A methionine on a short strand sits at the heart of this site, with a leucine-bearing helical stretch nearby. The target is an AAA domain-containing protein from the PVC group, and the sequence shown may be just one domain of it. All structures and binding effects here are computed, not measured.

Target: MLKRKLEPTLKRLAHAFPIVAVTGPRQSGKTTLVQKLFSDLPYVTLEDPMERAFAIEDSRGFLARFKNGAIFDEAQRWPDLFSYLQGMVDAEKKLGRFILTGSQQFNLLSGISQSLAGRVGMTRLLPFSIAELSLLKDKEETSLT

Starting minibinder, 72 residues: SIAEEVEELGNYIKKNGEVTDKELKKLIDLIIKANHEYTIFFREKNGRVYIKVEVYDPKNDEERTYTFYQKQ

Co-folded model of the target and the binder:
Amino acid sequence: MLKRKLEPTLKRLAHAFPIVAVTGPRQSGKTTLVQKLFSDLPYVTLEDPMERAFAIEDSRGFLARFKNGAIFDEAQRWPDLFSYLQGMVDAEKKLGRFILTGSQQFNLLSGISQSLAGRVGMTRLLPFSIAELSLLKDKEETSLT
Amino acid sequence: SIAEEVEELGNYIKKNGEVTDKELKKLIDLIIKANHEYTIFFREKNGRVYIKVEVYDPKNDEERTYTFYQKQ
Repeated sequence: MLKRKLEPTLKRLAHAFPIVAVTGPRQSGKTTLVQKLFSDLPYVTLEDPMERAFAIEDSRGFLARFKNGAIFDEAQRWPDLFSYLQGMVDAEKKLGRFILTGSQQFNLLSGISQSLAGRVGMTRLLPFSIAELSLLKDKEETSLT
Repeated sequence: SIAEEVEELGNYIKKNGEVTDKELKKLIDLIIKANHEYTIFFREKNGRVYIKVEVYDPKNDEERTYTFYQKQ
């Protein structure tokens, strides 16, 4: 039986770091889970070309919309995002402020561990297999409440 | 097997007590290839980068933890 520890892990990370990065394939349910757990945070996807263009052209203006935090979905679409967030979280350290999701491995590990220390916790979610999806579907149908 | 390669590299780094960024990237790439989950904590301890990597094998419901300093 599959045991998913991701919700407690995300909460642990959000209570320890200002930036939480969640990776996994598009069908891993990471976006839905993150929106559920951090429902008070505004959501924006960087797959939206208008949002991405704003972020790249006027990064400070874009991030001013999210001073108190945000969920940035598909954050790999804006490679410089972390550099801007680093400055924000160094100036005001608020835990669980920014949640980054991506369908690909972020380039955060490319020789920058020093810049991540104290700022970022990362986790990777695996996709459910077809058998696991069927089990969850059967469990939902047979739920006692 | 790939899962054995993860353990070999993880144990090698654990024995040294230090990791380069290249070795960390290799470890993470192997964990992904093994179809395992991971969680990484990038902390600072005594002025050094201190890294914890938790690995979860959902097929066997097994957890492993590796901790090490970044090599200066």

The binder's first strand pairs with the target's backbone at Gly118, Met122 and Arg124, while its side chains reach target Leu13, Phe17, Leu109 and Leu116, among others. The binder's second helix lies against target Leu109, Ser113 and Arg124. Each mutant is made from, and compared with, the best binder so far, called the working design.

Q: What does E37H, at the start of the binder's first strand, do?

A: It is predicted to impair binding and is dropped. Glu37 forms a salt bridge with target Arg4 and a hydrogen bond to the Leu126 backbone. Histidine trades these for hydrogen bonds to target Thr123 and the Arg124 backbone. The ring may fit this spot poorly despite its new bonds.

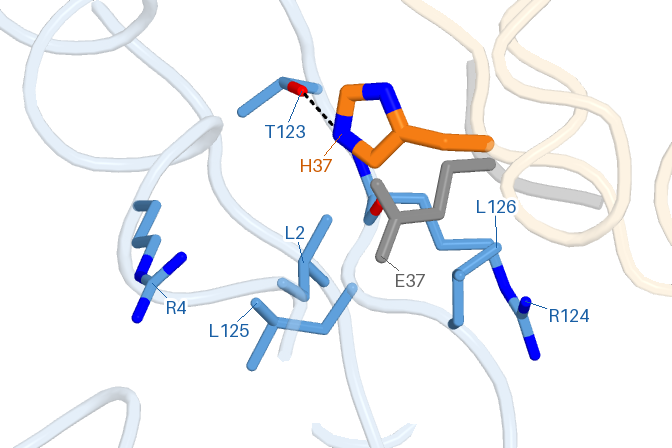
E37H near target Arg4, Thr123, Arg124 and Leu126, with the old side chain gray, the new one orange and target residues blue. Dashes in these pictures mark polar contacts in a single prediction; the discussion ignores those that don't recur across predictions.

Q: How does R43H, farther along that strand, fare?

A: Predicted binding is stronger, and R43H enters the working design. Both side chains rest against target Phe17. A compact ring may suit that aromatic neighbor better than a long, charged chain, although the unchanged contact does not establish why.

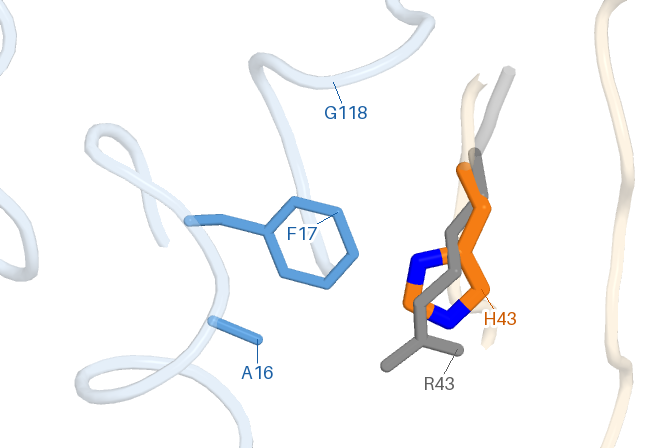
R43H beside target Ala16, Phe17 and Gly118.

Q: What follows from I32A+E54D, in the second helix and second strand?

A: A large predicted loss. Ala32 still meets target Arg124, with less surface to offer, while Asp54 loses the salt bridge that Glu54 makes to target Arg12. Aspartate keeps the charge but probably lacks the reach. Either shortening could be responsible.

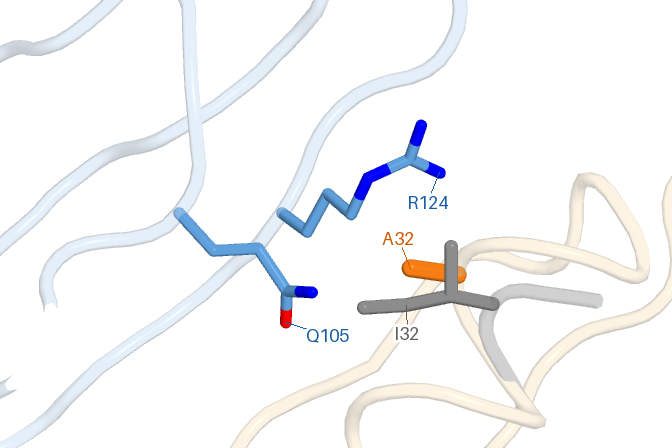
I32A with target Gln105 and Arg124.

Q: What about L24F+F42Y, in the second helix and first strand?

A: The pair is expected to help, and both mutations are carried forward. Binder residue 24 only grazes the target before and after. Tyr42 keeps the backbone bonds to target Gly118 and Val120 and the packing against Leu116 and Met122, exchanging Leu109 and Ser113 for Val120. Binder Asp21 and Glu37 each lose a hydrogen bond, so the contacts offer no clear explanation for the gain.

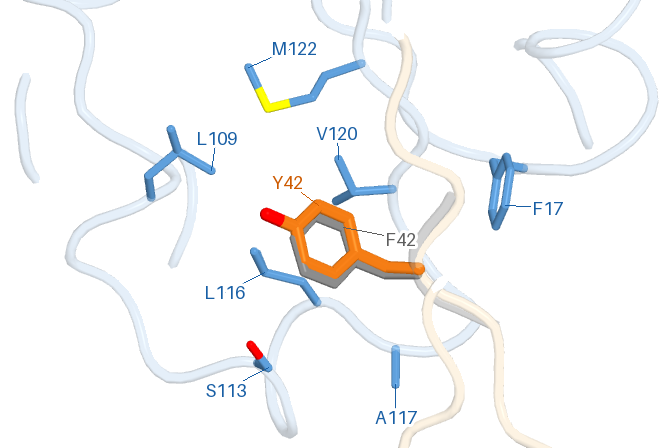
F42Y among target Leu109, Ser113, Leu116, Val120 and Met122.

Q: How does the binder respond to I28P+E44Q, also in the second helix and first strand?

A: Predicted binding is far weaker, and no reliable complex emerges. In the working design, Ile28 has no lasting target contact and Glu44 only brushes target Ala117 and Gly118. Proline lacks the amide hydrogen a helix needs, so damage to the binder's fold is plausible, though not separated from the effect of E44Q.

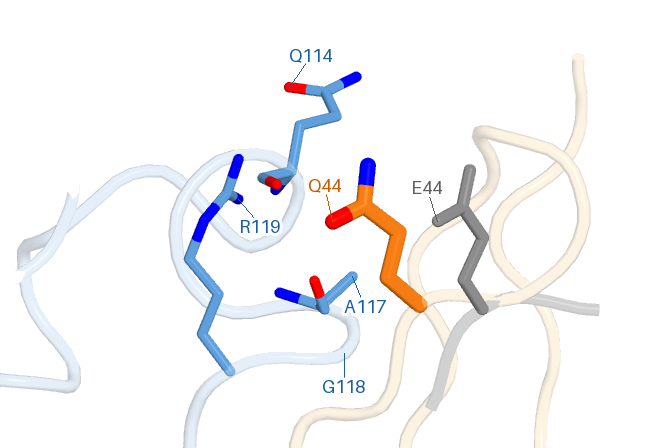
E44Q, overlaid on the earlier design's pose, near target Ala117, Gly118 and Arg119.

Q: What is the effect of E37D+Q70E, in the first and third strands?

A: This mutant is expected to hurt binding. Asp37 lies against target Leu126, as Glu37 does. Gln70 hydrogen-bonds to target Ser113, whereas Glu70 sits against Ile112. Placing a charge beside that nonpolar side chain may be costly, but neither mutation is tested alone.

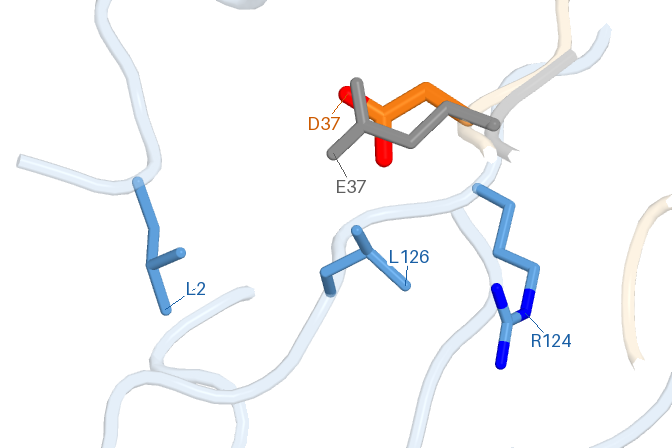
E37D with target Leu2, Arg124 and Leu126.

Q: Where does Y56E, in the second strand, leave the design?

A: Predicted binding is about the same, and Tyr56 stays. Either residue touches target Lys5, and glutamate forms no salt bridge with it. Bringing opposite charges together does not guarantee that they pair.

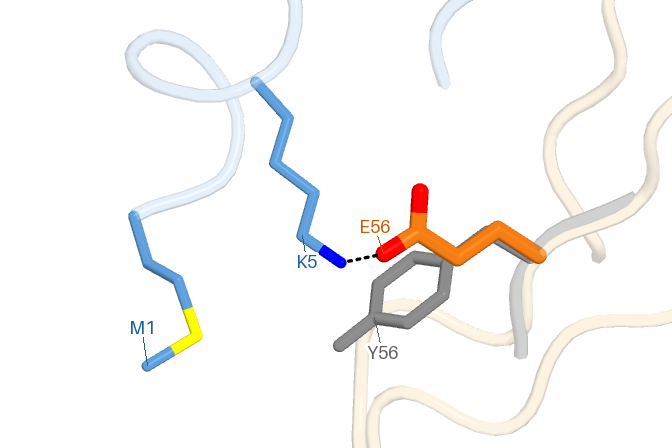
Y56E beside target Met1 and Lys5.

Q: What does I40V do in the middle of the first strand?

A: It brings a predicted loss. Valine preserves the backbone hydrogen bond with target Met122 but loses isoleucine's packing against that residue. The extra carbon of Ile40 appears to supply the necessary reach.

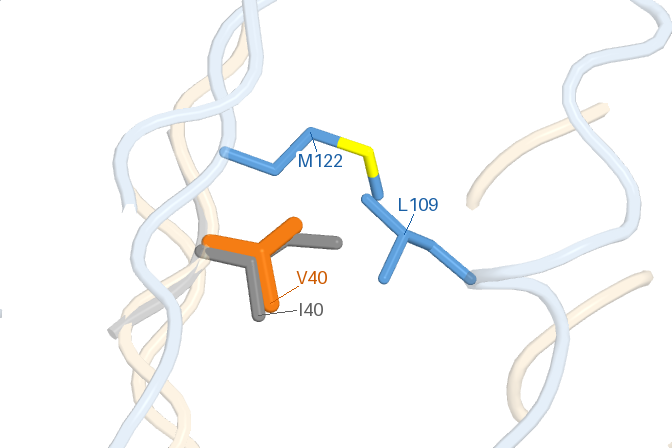
I40V with target Leu109 and Met122.

Q: And I40Y+Y56F, in the first and second strands?

A: These are predicted to impair binding greatly. Tyr40 still contacts target Met122, and Phe56 still contacts target Lys5. However, binder Phe41 leaves target Leu13, and binder Tyr42 loses target Leu116 and its backbone bond with Val120. A bulky ring at position 40 may displace the strand, though Y56F could contribute.

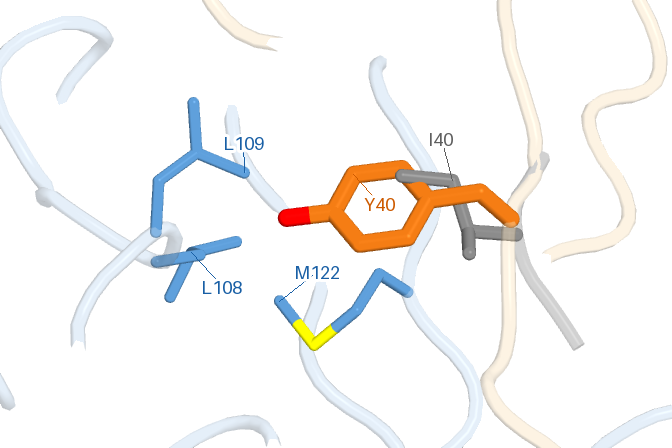
I40Y near target Leu108, Leu109 and Met122.

Q: What comes of Y42F+Q70I, in the first and third strands?

A: A predicted gain, and the working design now carries L24F+R43H+Q70I. The restored Phe42 recovers target Leu109 and Ser113 while keeping Leu116, Val120 and Met122. Ile70 gives up glutamine's hydrogen bond to target Ser113 and finds no steady partner, but binder Asp21 now bonds to that serine, and binder Lys25 to the Leu109 backbone. This largely nonpolar patch may prefer a ring without a hydroxyl, although the credit cannot be divided between the mutations.

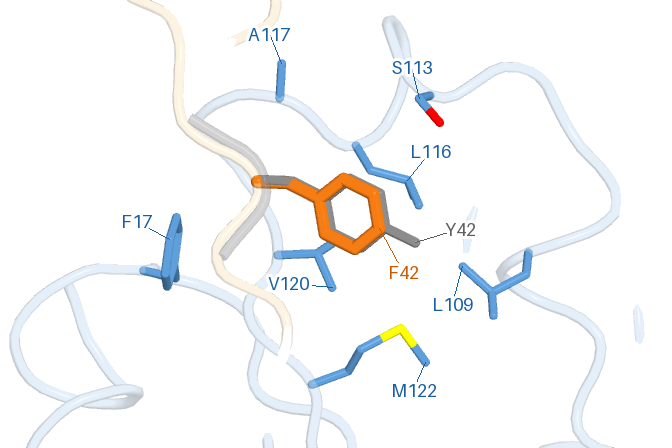
Y42F among target Leu109, Ser113, Leu116, Val120 and Met122.

Q: How does N35D+F42M, in the first strand and the loop before it, compare?

A: Its predicted binding is much weaker. Asp35 loosens asparagine's contact with target Leu126. Met42 retains target Leu116 and Met122 but loses Leu109, Ser113 and Val120, including the Val120 backbone bond. A flexible chain probably fills this space less well than a flat ring, and the loop mutation may add to the cost.

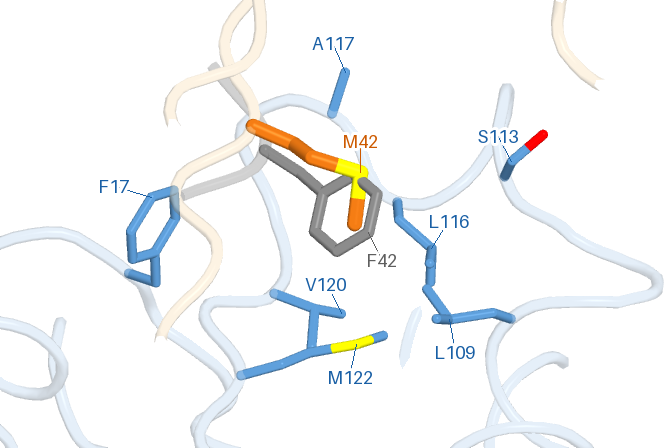
F42M with target Leu109, Leu116, Val120 and Met122.

Q: What happens with F42E+K52R, in the first and second strands?

A: The predicted loss is large, and the binder has no dependable placement. Glutamate puts a charge where Phe42 nestles among nonpolar target side chains, a likely penalty because burial strips away its water. Arg52 retains the positive charge that Lys52 holds near target Arg12, so it is unlikely to relieve any repulsion.

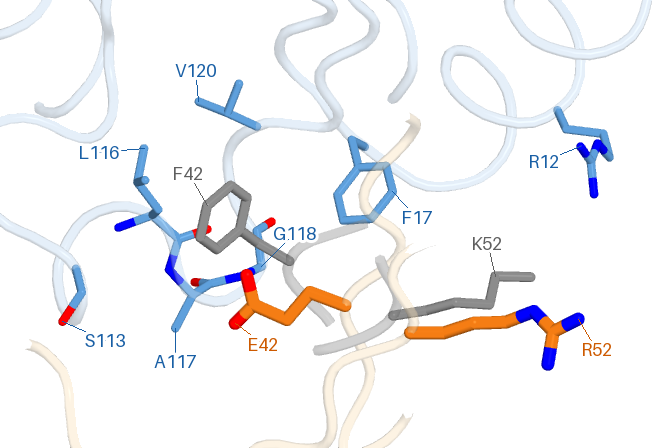
F42E+K52R with target Arg12, Phe17, Leu116 and Val120.

Q: What does F24Y+I40A, in the second helix and first strand, bring?

A: It is expected to hurt badly. Ala40 keeps its backbone bond but loses isoleucine's packing against target Leu109 and Met122, echoing I40V. Binder residue 24 shifts from target Leu109 to Ile112, and hydrogen bonds from binder Asp21 and Lys25 disappear. Both the strand and the helix seem less well seated.

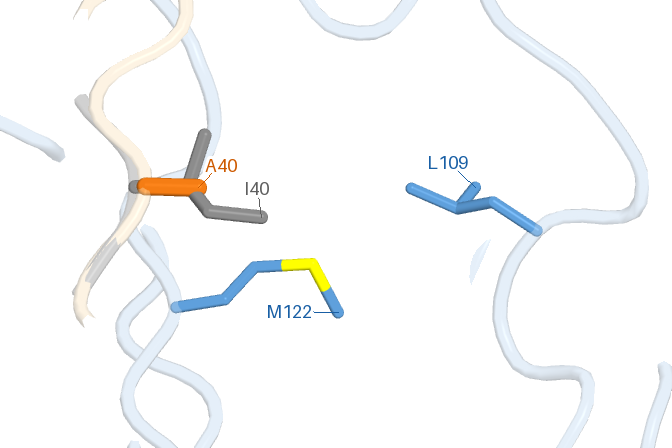
I40A beside target Leu109 and Met122.

Q: How does E37Q+I40R, both in the first strand, turn out?

A: Binding is predicted to be severely impaired, with no trustworthy bound arrangement. Arginine brings length and charge to the spot where Ile40 meets target Leu109 and Met122. That seems more disruptive than neutralizing Glu37 beside target Leu125 and Leu126, but there are no new contacts to confirm it.

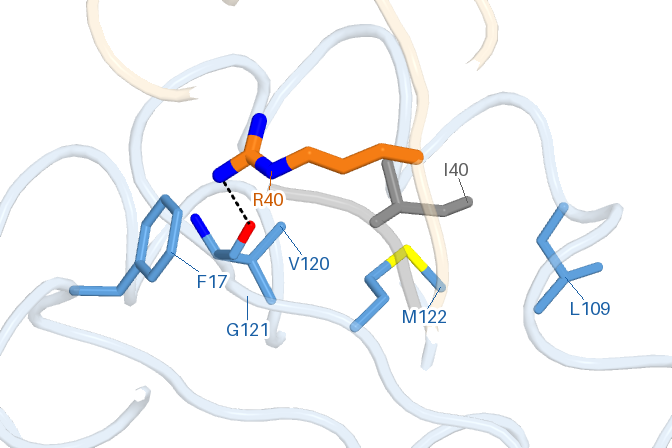
I40R near target Leu109, Val120 and Met122.

Q: What about the neighboring first-strand mutations F41V+F42D?

A: Predicted binding falls sharply, and the complex cannot be modelled with confidence. Phe41 covers target Leu13 and Phe17 on one side of the strand, while Phe42 covers the Leu116 patch on the other. Shrinking one and charging the other probably undermines both faces.

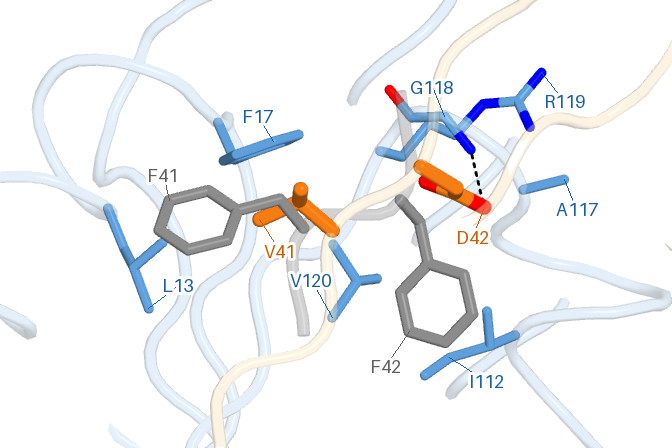
F41V+F42D with target Leu13, Phe17, Gly118 and Val120.

Q: What is the result of E37V+V49I, in the first and second strands?

A: A large loss is predicted. Val37 still touches target Leu126 but loses the hydrogen bond to its backbone and the contact with Leu125. Val49 meets target Ser113, Gln114 and Ala117, whereas Ile49 keeps only Ala117. Binder Asp21 and Lys25 also lose hydrogen bonds. Extra bulk at position 49 may shift this region, though its share is unknown.

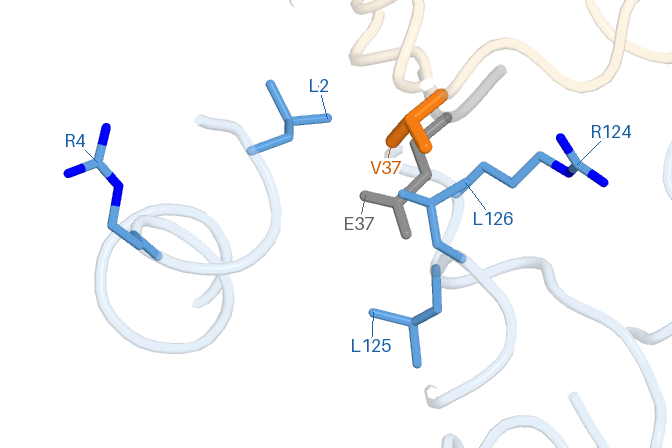
E37V near target Arg4, Leu125 and Leu126.

Q: How does D21W+F42W, in the second helix and first strand, fare?

A: The pair is expected to hurt considerably. Trp21 spreads over target Ile112, Ser113 and Gln114 but forfeits aspartate's hydrogen bonds to Ser113. Trp42 picks up target Ile112 and Ala117, loses Leu109 and Ser113, and no longer pairs backbone to backbone with Val120. The larger rings apparently make new contacts at the expense of the original fit.

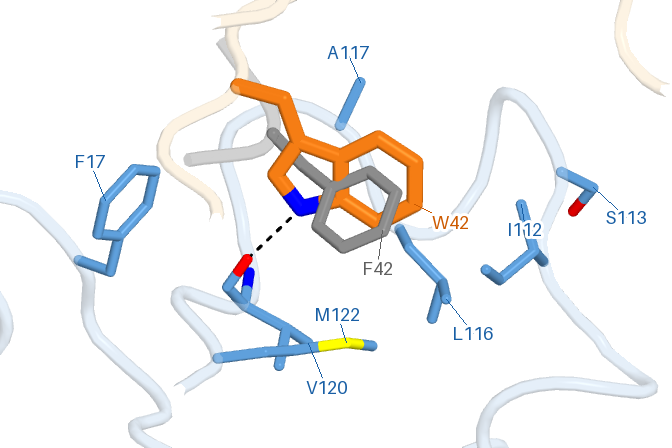
F42W among target Ile112, Leu116, Ala117 and Met122.

Q: What does P58Q do in the loop after the second strand?

A: It leaves predicted binding essentially unchanged, so Pro58 remains. Glutamine keeps the contact with target Leu126 and adds a hydrogen bond to Glu132, while binder Asp21 loses its bond to the target's Ser113 backbone. These changes may cancel, or the new bond may offer little over water.

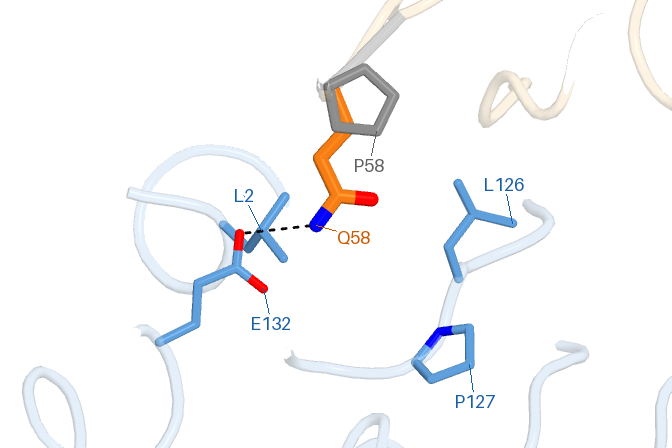
P58Q with target Leu126, Pro127 and Glu132.

Q: And E37G, at the start of the first strand?

A: The predicted effect is roughly neutral, and Glu37 is kept. Glycine only skims target Arg124 and Leu126, giving up glutamate's packing and hydrogen bond. Those contacts therefore seem dispensable here. Earlier losses involving position 37 may owe more to the incoming side chain, a partner mutation or the differing background.

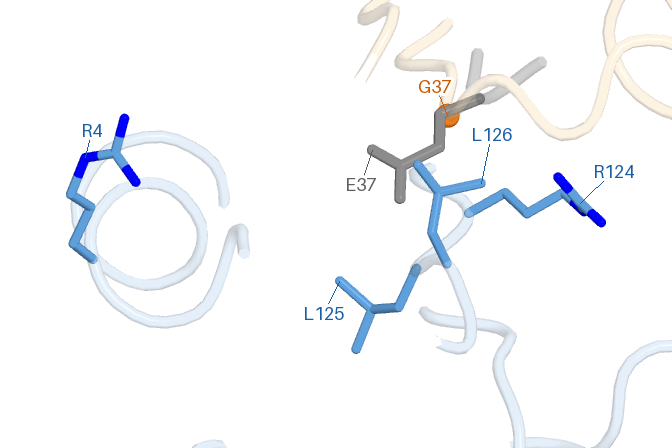
E37G near target Arg4, Arg124, Leu125 and Leu126.

The best design overall carries L24F+R43H+Q70I, and its predicted binding is far stronger than that of the start, with a confidently modelled interface.

Final sequence: SIAEEVEELGNYIKKNGEVTDKEFKKLIDLIIKANHEYTIFFHEKNGRVYIKVEVYDPKNDEERTYTFYIKQ

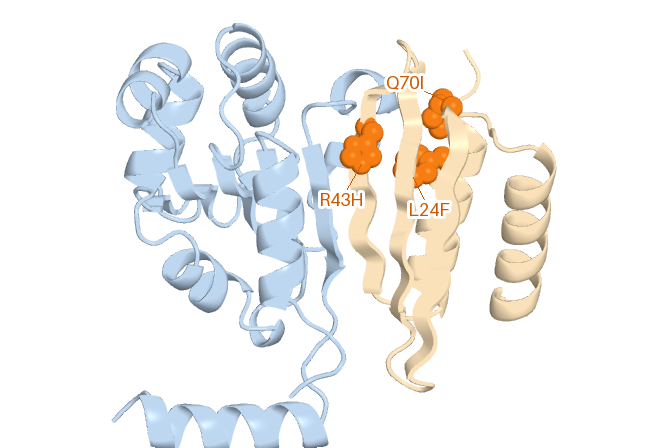
The final complex, with the target pale blue, the binder pale orange and the side chains of L24F+R43H+Q70I as orange spheres.

For this target, the predictions favor a binder strand that pairs with the backbone between Gly118 and Arg124 and carries closely fitted nonpolar side chains. Binder position 40 does best with isoleucine against target Leu109 and Met122. Binder Phe41 covers target Leu13 and Phe17, and histidine is preferred to arginine at position 43. Position 42 suits a single aromatic ring against target Leu116, Val120 and Met122, with phenylalanine in the best design and tyrosine tolerated.

Around that core, the favored binder places Phe24 and Lys25 at target Leu109, a hydrogen-bonding Asp21 at target Ser113, a compact Val49 at target Ala117, and Glu54 within salt-bridge reach of target Arg12. None of these is tested alone, and neither is Ile70, which makes no steady contact. The mutations tried alone at binder positions 37, 56 and 58 offer no predicted gain. The predictions argue against charge or a mismatch in size at positions 40 to 42, histidine at 37 and, less certainly, proline in the second helix.